# Shaping a nanobody against a peroxiredoxin

An aspartate sits in a surface loop of a peroxiredoxin from Alphaproteobacteria, and our starting nanobody surrounds it with two arginines and a tyrosine. From there we try mutations, each time on the best design so far, the working design. All structures here are modeled, so read every effect on binding as a prediction, not a measurement.

The target: MTANALVAELEKTTAIAMASGKPLAERLRMIADQVRELSPEFTDAVEAFVAKLARAEAGGQAPQVGEAMPNFVLPDQHARLVALDALLREGPAVIAFLRGHWCPYCRLATKAVVGIEPEARQLGASFIAITPDRRPFTSTFQKETGAGFPVLTDTDNGYALSLGLAVFLGEELIAALKDIGFDLAPSQGSNAWTLPIPATFVLDRDGVIVARHVDPDYRRRIEAEDVLAAISKAAQAAP

The starting nanobody: DVQLQASGGGSVQAGGSLRLSCVASQNIFRALVTGWYRQVPGSQRERVALIRPGSIRYAGSVEGRFTISRDNAKNSIYLQMNNLKPEDSAVYYCRAVQRKNYWGQGTQVTVSS

Co-folded model of the target and the binder:
Amino acid sequence: MTANALVAELEKTTAIAMASGKPLAERLRMIADQVRELSPEFTDAVEAFVAKLARAEAGGQAPQVGEAMPNFVLPDQHARLVALDALLREGPAVIAFLRGHWCPYCRLATKAVVGIEPEARQLGASFIAITPDRRPFTSTFQKETGAGFPVLTDTDNGYALSLGLAVFLGEELIAALKDIGFDLAPSQGSNAWTLPIPATFVLDRDGVIVARHVDPDYRRRIEAEDVLAAISKAAQAAP
Amino acid sequence: DVQLQASGGGSVQAGGSLRLSCVASQNIFRALVTGWYRQVPGSQRERVALIRPGSIRYAGSVEGRFTISRDNAKNSIYLQMNNLKPEDSAVYYCRAVQRKNYWGQGTQVTVSS
């Protein structure tokens, strides 16, 4: 199968999953199963990569529940600076680390969060996404998913790296990605082949982590209802 | 683990000043959140003042009257309270967050009319 044909089939499956009423985990499995069917060889490279990360406990040193989330100041899709402390003035915050606009798993997970955005706002919560993508790809991502919240550029994964979330993809996975015609450099402005481990942190209004989801298997994401439950807990948290 | 010892409370007339101190048993250099909170009986504990890296925030009811500060050399957090009002009467708790969330034991502030 050619790279163009693989991408076309994957986008078709992604569109079906995006329109589905199924739980997020099932929609993510639809993508993973399609990738396995289209390229068993690419799937083998992904499984080896994920196994390596799991053995290394990659992401395990990221901030823990009960710790304070480190501050950031990062540009959004309109080049306006967004500071964590400004979000926290409004209430609890949800921070999602995403691989990029090109990732179907990130699109599905973000779409699920968009679905709970009204209820989360009634609880006083803010959402933000952080990705190594540069503009205009962050704007494209926001429009495509319908996110009502900022999508921030983490240049060279500097913030993710400081948290222990940044990973190098390794030569085997990079080669497999290049074989299907994929290149990270255009969206990130860097040849580092580094991505954040997808992660979600829910903070109370003081910036203390009340829930985290950090999974080195990038095909897994937190369920939107679990995010809502964590927001409710963060909104009720007494110091 | 870190122990926080709060002190400096007392009774004062409206318009008076007090300075609260909170001494940590260990270095709090890496605490990303430090602050003062207050509680009256029957109410939830409320944030009075908070320090995060690059940010100091105050409750609207105390802004302009209270000043939080931190002295890492003395492992201490302070709250200077000026122009005190009867509604400022409460038990004041200091807080530090590193790996865990640590609270002081509280110090009573009573402001009489």

Numbering runs sequentially along each chain, without an antibody numbering scheme. The aspartate is the target's Asp206.

## 1. V33L/N101W

The binder's Val33, in CDR1, rests against the target's Ala68, while Asn101 in CDR3 grazes the target's Gly66. Does V33L/N101W compromise predicted binding?

Yes, it does. The model finds no reliable placement for this variant. Added bulk may be the problem, but we cannot tell at which position.

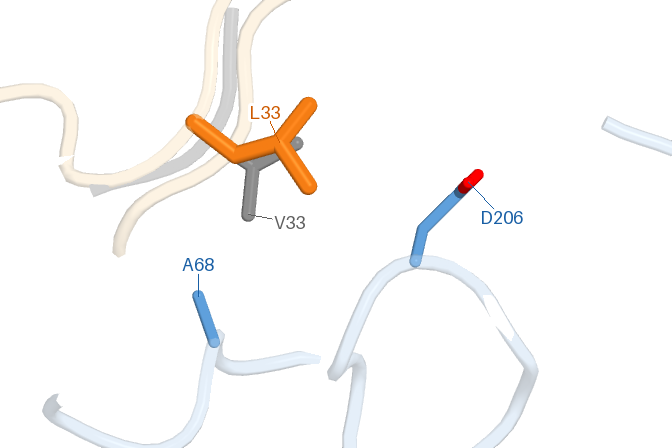
V33L near the target's Ala68 and Asp206, with the old side chain in gray, the new one in orange and target residues in blue. Throughout, dashed lines are the polar contacts of just the one model drawn; some don't hold up in repeat predictions, and the text doesn't count them.

## 2. V33F/R57H

Arg57, in the binder's CDR2, hydrogen-bonds to the target's backbone at Leu88 and Arg205 and lies against Leu88 and Arg89. Is V33F/R57H, which also replaces the valine on Ala68, expected to bind less well than the working design?

Yes, less well, and its pose is uncertain. Histidine lacks arginine's reach and phenylalanine may crowd Ala68, so either could be responsible.

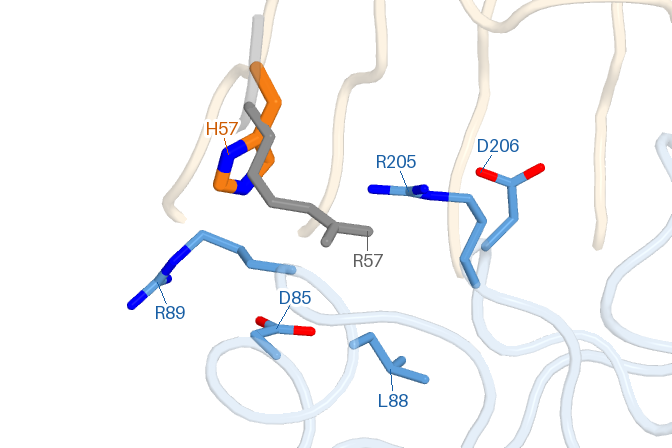
R57H with the target's Asp85, Leu88, Arg89 and Arg205.

## 3. V33D/R52K

The binder's Arg52, also in CDR2, forms a salt bridge with the target's Asp85, touches Leu88 and hydrogen-bonds to the Met69 backbone. Val33 supplies a nonpolar contact with Ala68. Is V33D/R52K predicted to strengthen or weaken binding?

To weaken it, with no dependable pose. Aspartate brings a charge to a nonpolar contact, while lysine stays positive but loses arginine's branched array of hydrogen-bond donors. Both are plausible costs.

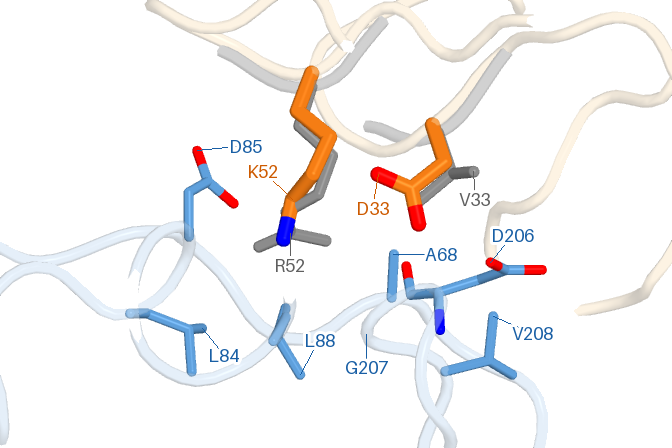
V33D/R52K overlaid on the earlier pose, near the target's Ala68, Asp85, Leu88 and Asp206.

## 4. L50G

Leu50, in the binder's CDR2, only brushes the target's Asp206. Is predicted binding better after L50G, or not?

It's worse, and the model cannot settle on a pose. So faint a contact hardly explains that. Perhaps leucine supports neighboring side chains, or glycine loosens the backbone.

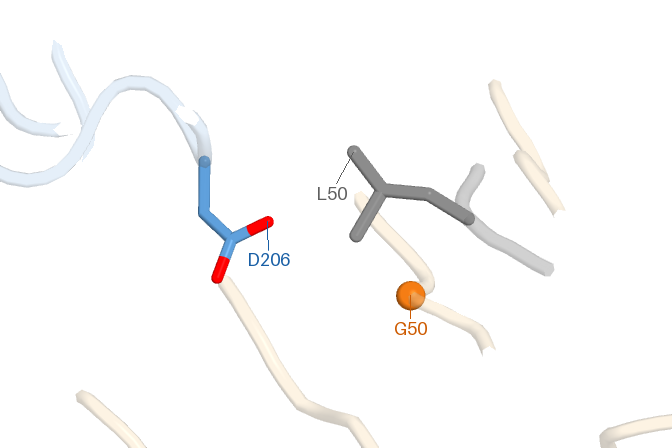
L50G beside the target's Asp206.

## 5. R57A

R57A trims away the binder arginine that reaches the target's Leu88, Arg89 and Arg205. Does modeled binding suffer?

It does, and no convincing pose emerges. This lone mutation suggests that a methyl group is too little to replace arginine's contacts. The starting sequence remains the working design.

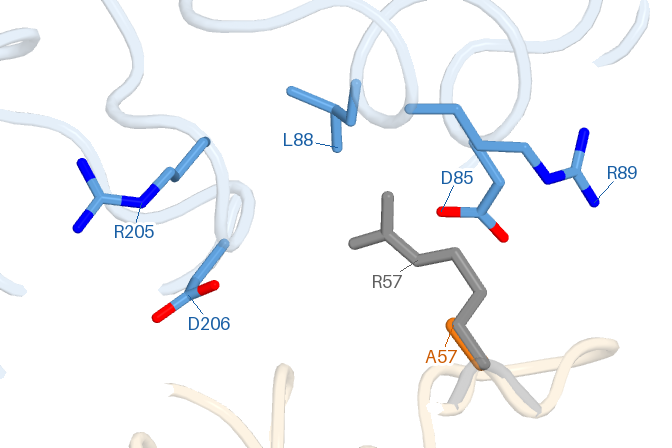
R57A overlaid on the earlier pose, with the target's Leu88, Arg89 and Arg205.

## 6. L32Q/V33I

In the binder's CDR1, Leu32 lies against the target's Ala68 and Pro70, and Val33 against Ala68 alone. Is the L32Q/V33I variant predicted to bind less well?

No, far better, and it becomes the working design. Gln32 keeps both contacts and adds a hydrogen bond to the target's Asn71 backbone. Ile33 stays on Ala68 and also reaches Asp206 and Gly207.

Elsewhere, the binder's Gln98 gains a backbone-to-backbone hydrogen bond with Ala68, and its Arg52 switches from the Met69 backbone to that of Asp206. A polar anchor beside a slightly larger hydrophobe probably seats the loop more snugly, though the two share the credit.

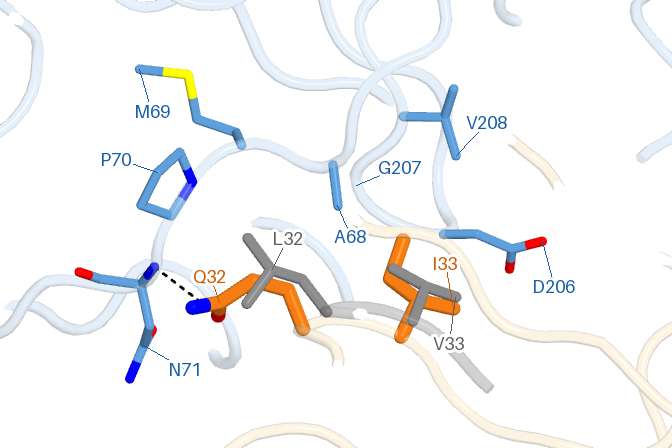
L32Q/V33I with the target's Ala68, Pro70, Asn71, Asp206 and Gly207.

## 7. R99W/K100Q

In the binder's CDR3, Arg99 skims the target's Glu67, and Lys100 has no lasting contact. Should we expect R99W/K100Q to strengthen or weaken binding?

To weaken it greatly, leaving no trustworthy pose. The sparse contacts don't account for so large a drop. Losing two positive charges near an acidic residue may contribute.

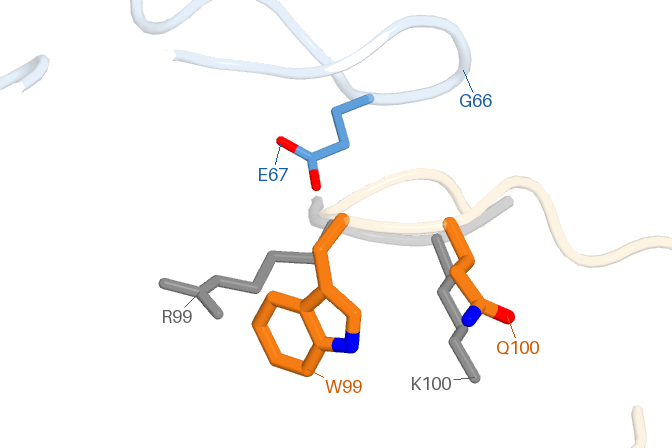
R99W/K100Q near the target's Gly66 and Glu67.

## 8. R95E/Q98V

Also in CDR3, the binder's Arg95 forms a salt bridge with the target's Asp206, and Gln98 bonds to Ala68 through its backbone. Is computed binding better after R95E/Q98V, or not?

It's far worse, and the pose is in doubt. Glutamate would turn attraction to Asp206 into repulsion. That is the likelier cause, although valine could also reshape the loop.

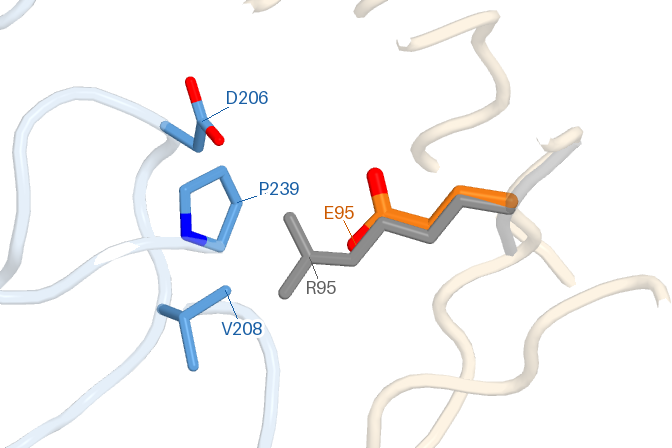
R95E overlaid on the earlier pose, near the target's Asp206, Val208 and Pro239.

## 9. R52K/V97G

The binder's Arg52 now links the target's Asp85, Leu88 and Asp206 backbone, while Val97 in CDR3 nestles against Glu67, Ala68 and Val208. Does R52K/V97G compromise binding in the model?

Yes, severely, and the variant cannot be placed reliably. Lysine may fail to span arginine's partners, and glycine removes a nonpolar contact altogether. Their effects cannot be separated.

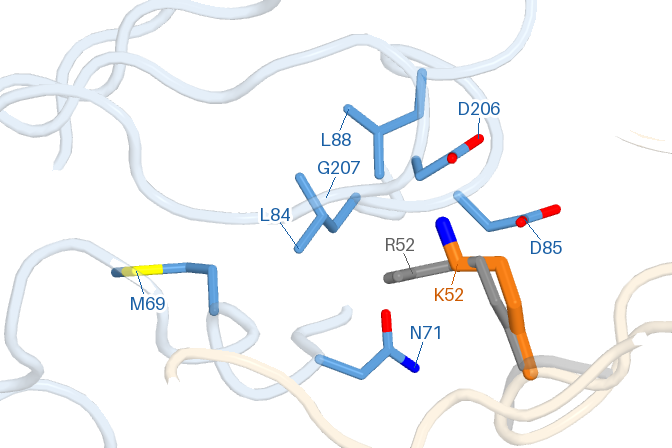
R52K overlaid on the earlier pose, with the target's Asp85, Leu88 and Asp206.

## 10. S55T/K100R

Ser55, in the binder's CDR2, hydrogen-bonds to the target's Asp85, while Lys100 has no regular partner. Is the conservative-looking S55T/K100R predicted to bind less well?

Yes, less well. Thr55 touches Asp85 without the hydrogen bond, Arg100 just reaches Gly66, and the binder's Arg57 now leans on Asp85. Threonine's extra methyl may fit this turn poorly, though the Arg100 mutation could also matter.

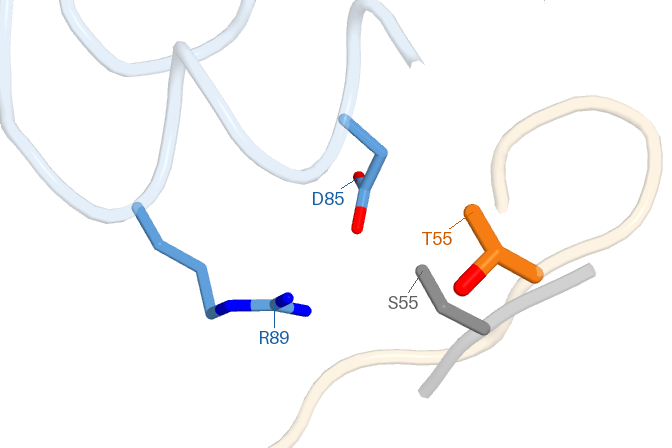
S55T near the target's Asp85 and Arg89.

## 11. N101D

The binder's Asn101 makes only glancing contact with the target's Gly66. Is N101D predicted to strengthen or weaken binding?

To strengthen it, so Asp101 joins the working design. It touches Gly66 just as lightly, leaving the gain unexplained by contacts. Possibly its negative charge steadies a CDR3 rich in basic residues.

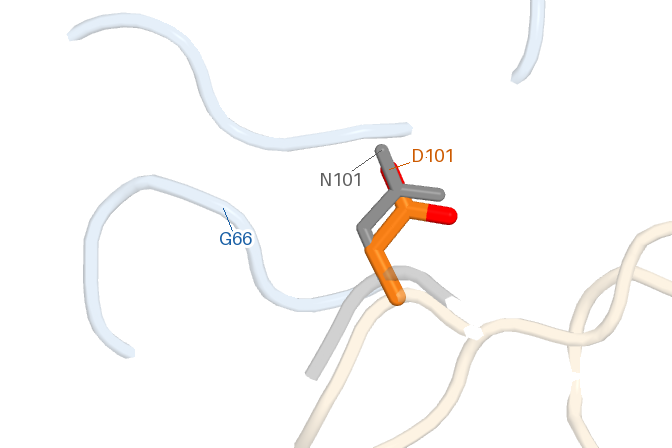
N101D beside the target's Gly66.

## 12. I33F/R52K

The binder's Ile33 fits against the target's Ala68, Asp206 and Gly207. Its Arg52 touches Leu84, pairs with Asp85 and bonds to the Asp206 backbone. Is predicted binding better after I33F/R52K, or not?

It's much worse, with no credible pose. A ring may be too large at 33, and lysine a poor substitute at 52. Each has fared badly before, but never on its own.

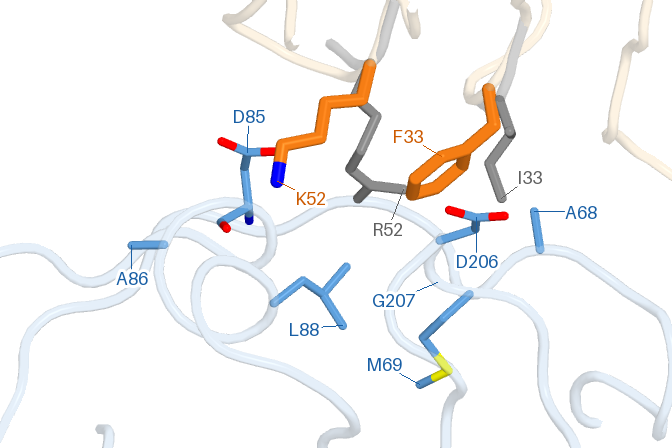
I33F/R52K overlaid on the earlier pose, near the target's Ala68, Asp85, Asp206 and Gly207.

## 13. R57L

In the working design, the binder's Arg57 forms a salt bridge with the target's Asp85 but also presses against the like-charged Arg89. Does R57L compromise predicted binding?

No, it strengthens it, and we carry Leu57 forward. Leucine keeps the Arg89 contact, and the pose shifts. The binder's Gln32 trades Pro70 and Asn71 for contact with Glu67 and a hydrogen bond to the Ala68 backbone. Its Arg47 gains a bond to the Leu88 backbone, while Ile33 leaves Gly207.

Leucine probably relieves the repulsion while offering enough nonpolar surface for Arg89's long side chain. Alanine offers much less, and histidine is more polar, though both were tried on the starting design.

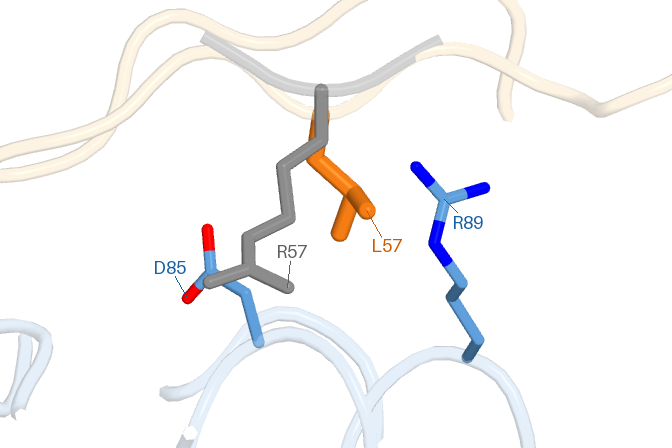
R57L with the target's Asp85 and Arg89, the old binder overlaid on the new pose.

## 14. I33L/S55G

The binder's Ile33 now contacts the target's Ala68, Asp206 and Val208, while Ser55 touches Asn71 and hydrogen-bonds to Asp85. Is I33L/S55G expected to bind less well?

No, it binds better in the model and becomes the working design. Leu33 retains Ala68 and Asp206, and Gly55 only grazes serine's partners. The binder's Gly54 gains a backbone hydrogen bond to Asn71, while Gln32 stops packing against Ala68.

Glycine may let CDR2 settle closer, though neither mutation is isolated. The result also suggests that leucine at 33 is tolerable, and that the first variant suffered from Trp101 or its different background.

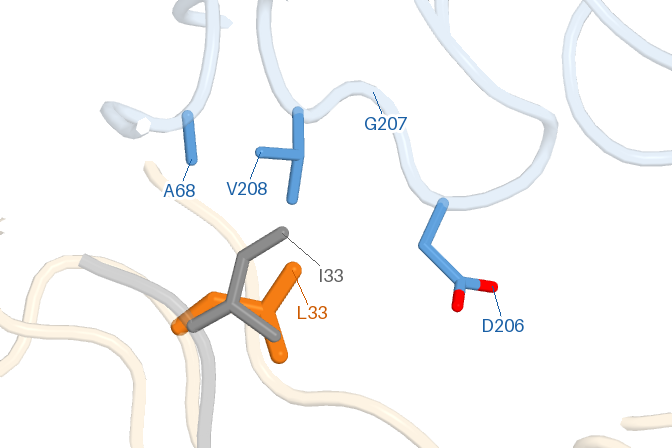
I33L with the target's Ala68, Asp206, Gly207 and Val208.

## What this target wants

That last variant is the best overall. It carries L32Q/V33L/S55G/R57L/N101D, has a confidently modeled interface and is predicted to bind far better than the start.

Its sequence: DVQLQASGGGSVQAGGSLRLSCVASQNIFRAQLTGWYRQVPGSQRERVALIRPGGILYAGSVEGRFTISRDNAKNSIYLQMNNLKPEDSAVYYCRAVQRKDYWGQGTQVTVSS

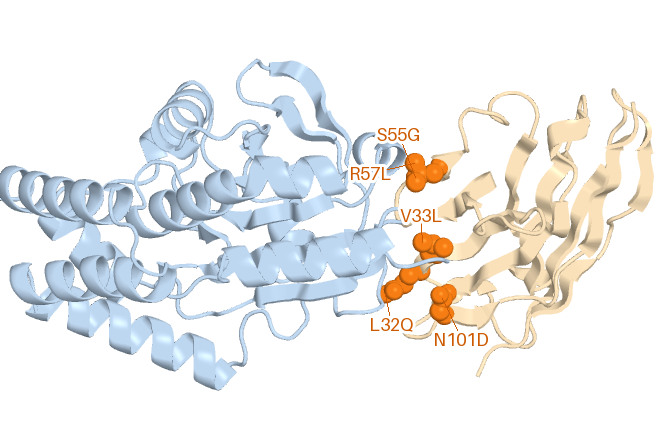
The final complex, with the target in pale blue, the binder in pale orange and side chains that differ from the start as orange spheres.

The predictions favor positive charge around the target's Asp206. The binder's Arg47 and Arg95 form salt bridges there, supported by a hydrogen bond from Tyr37 and contact from Leu50. Its Arg52 and Arg99 pair with the target's Asp85 and Glu67, while the framework's Tyr37, Arg45 and Trp103 cover Pro239.

Along the target's loop from Glu67 to Asn71, they favor glutamine at binder position 32, a medium aliphatic side chain at 33, and a small residue at 55 beside the backbone bonds of Pro53 and Gly54. Leucine suits 57, facing the target's Arg89, and aspartate suits 101.

They disfavor stripping the binder's Leu50 or Arg57 down to a tiny residue. On the less certain evidence of paired mutations, also avoid an aromatic or acidic residue at 33, lysine at 52, threonine at 55, glycine at 97 and the loss of CDR3's positive charges, especially the one facing Asp206.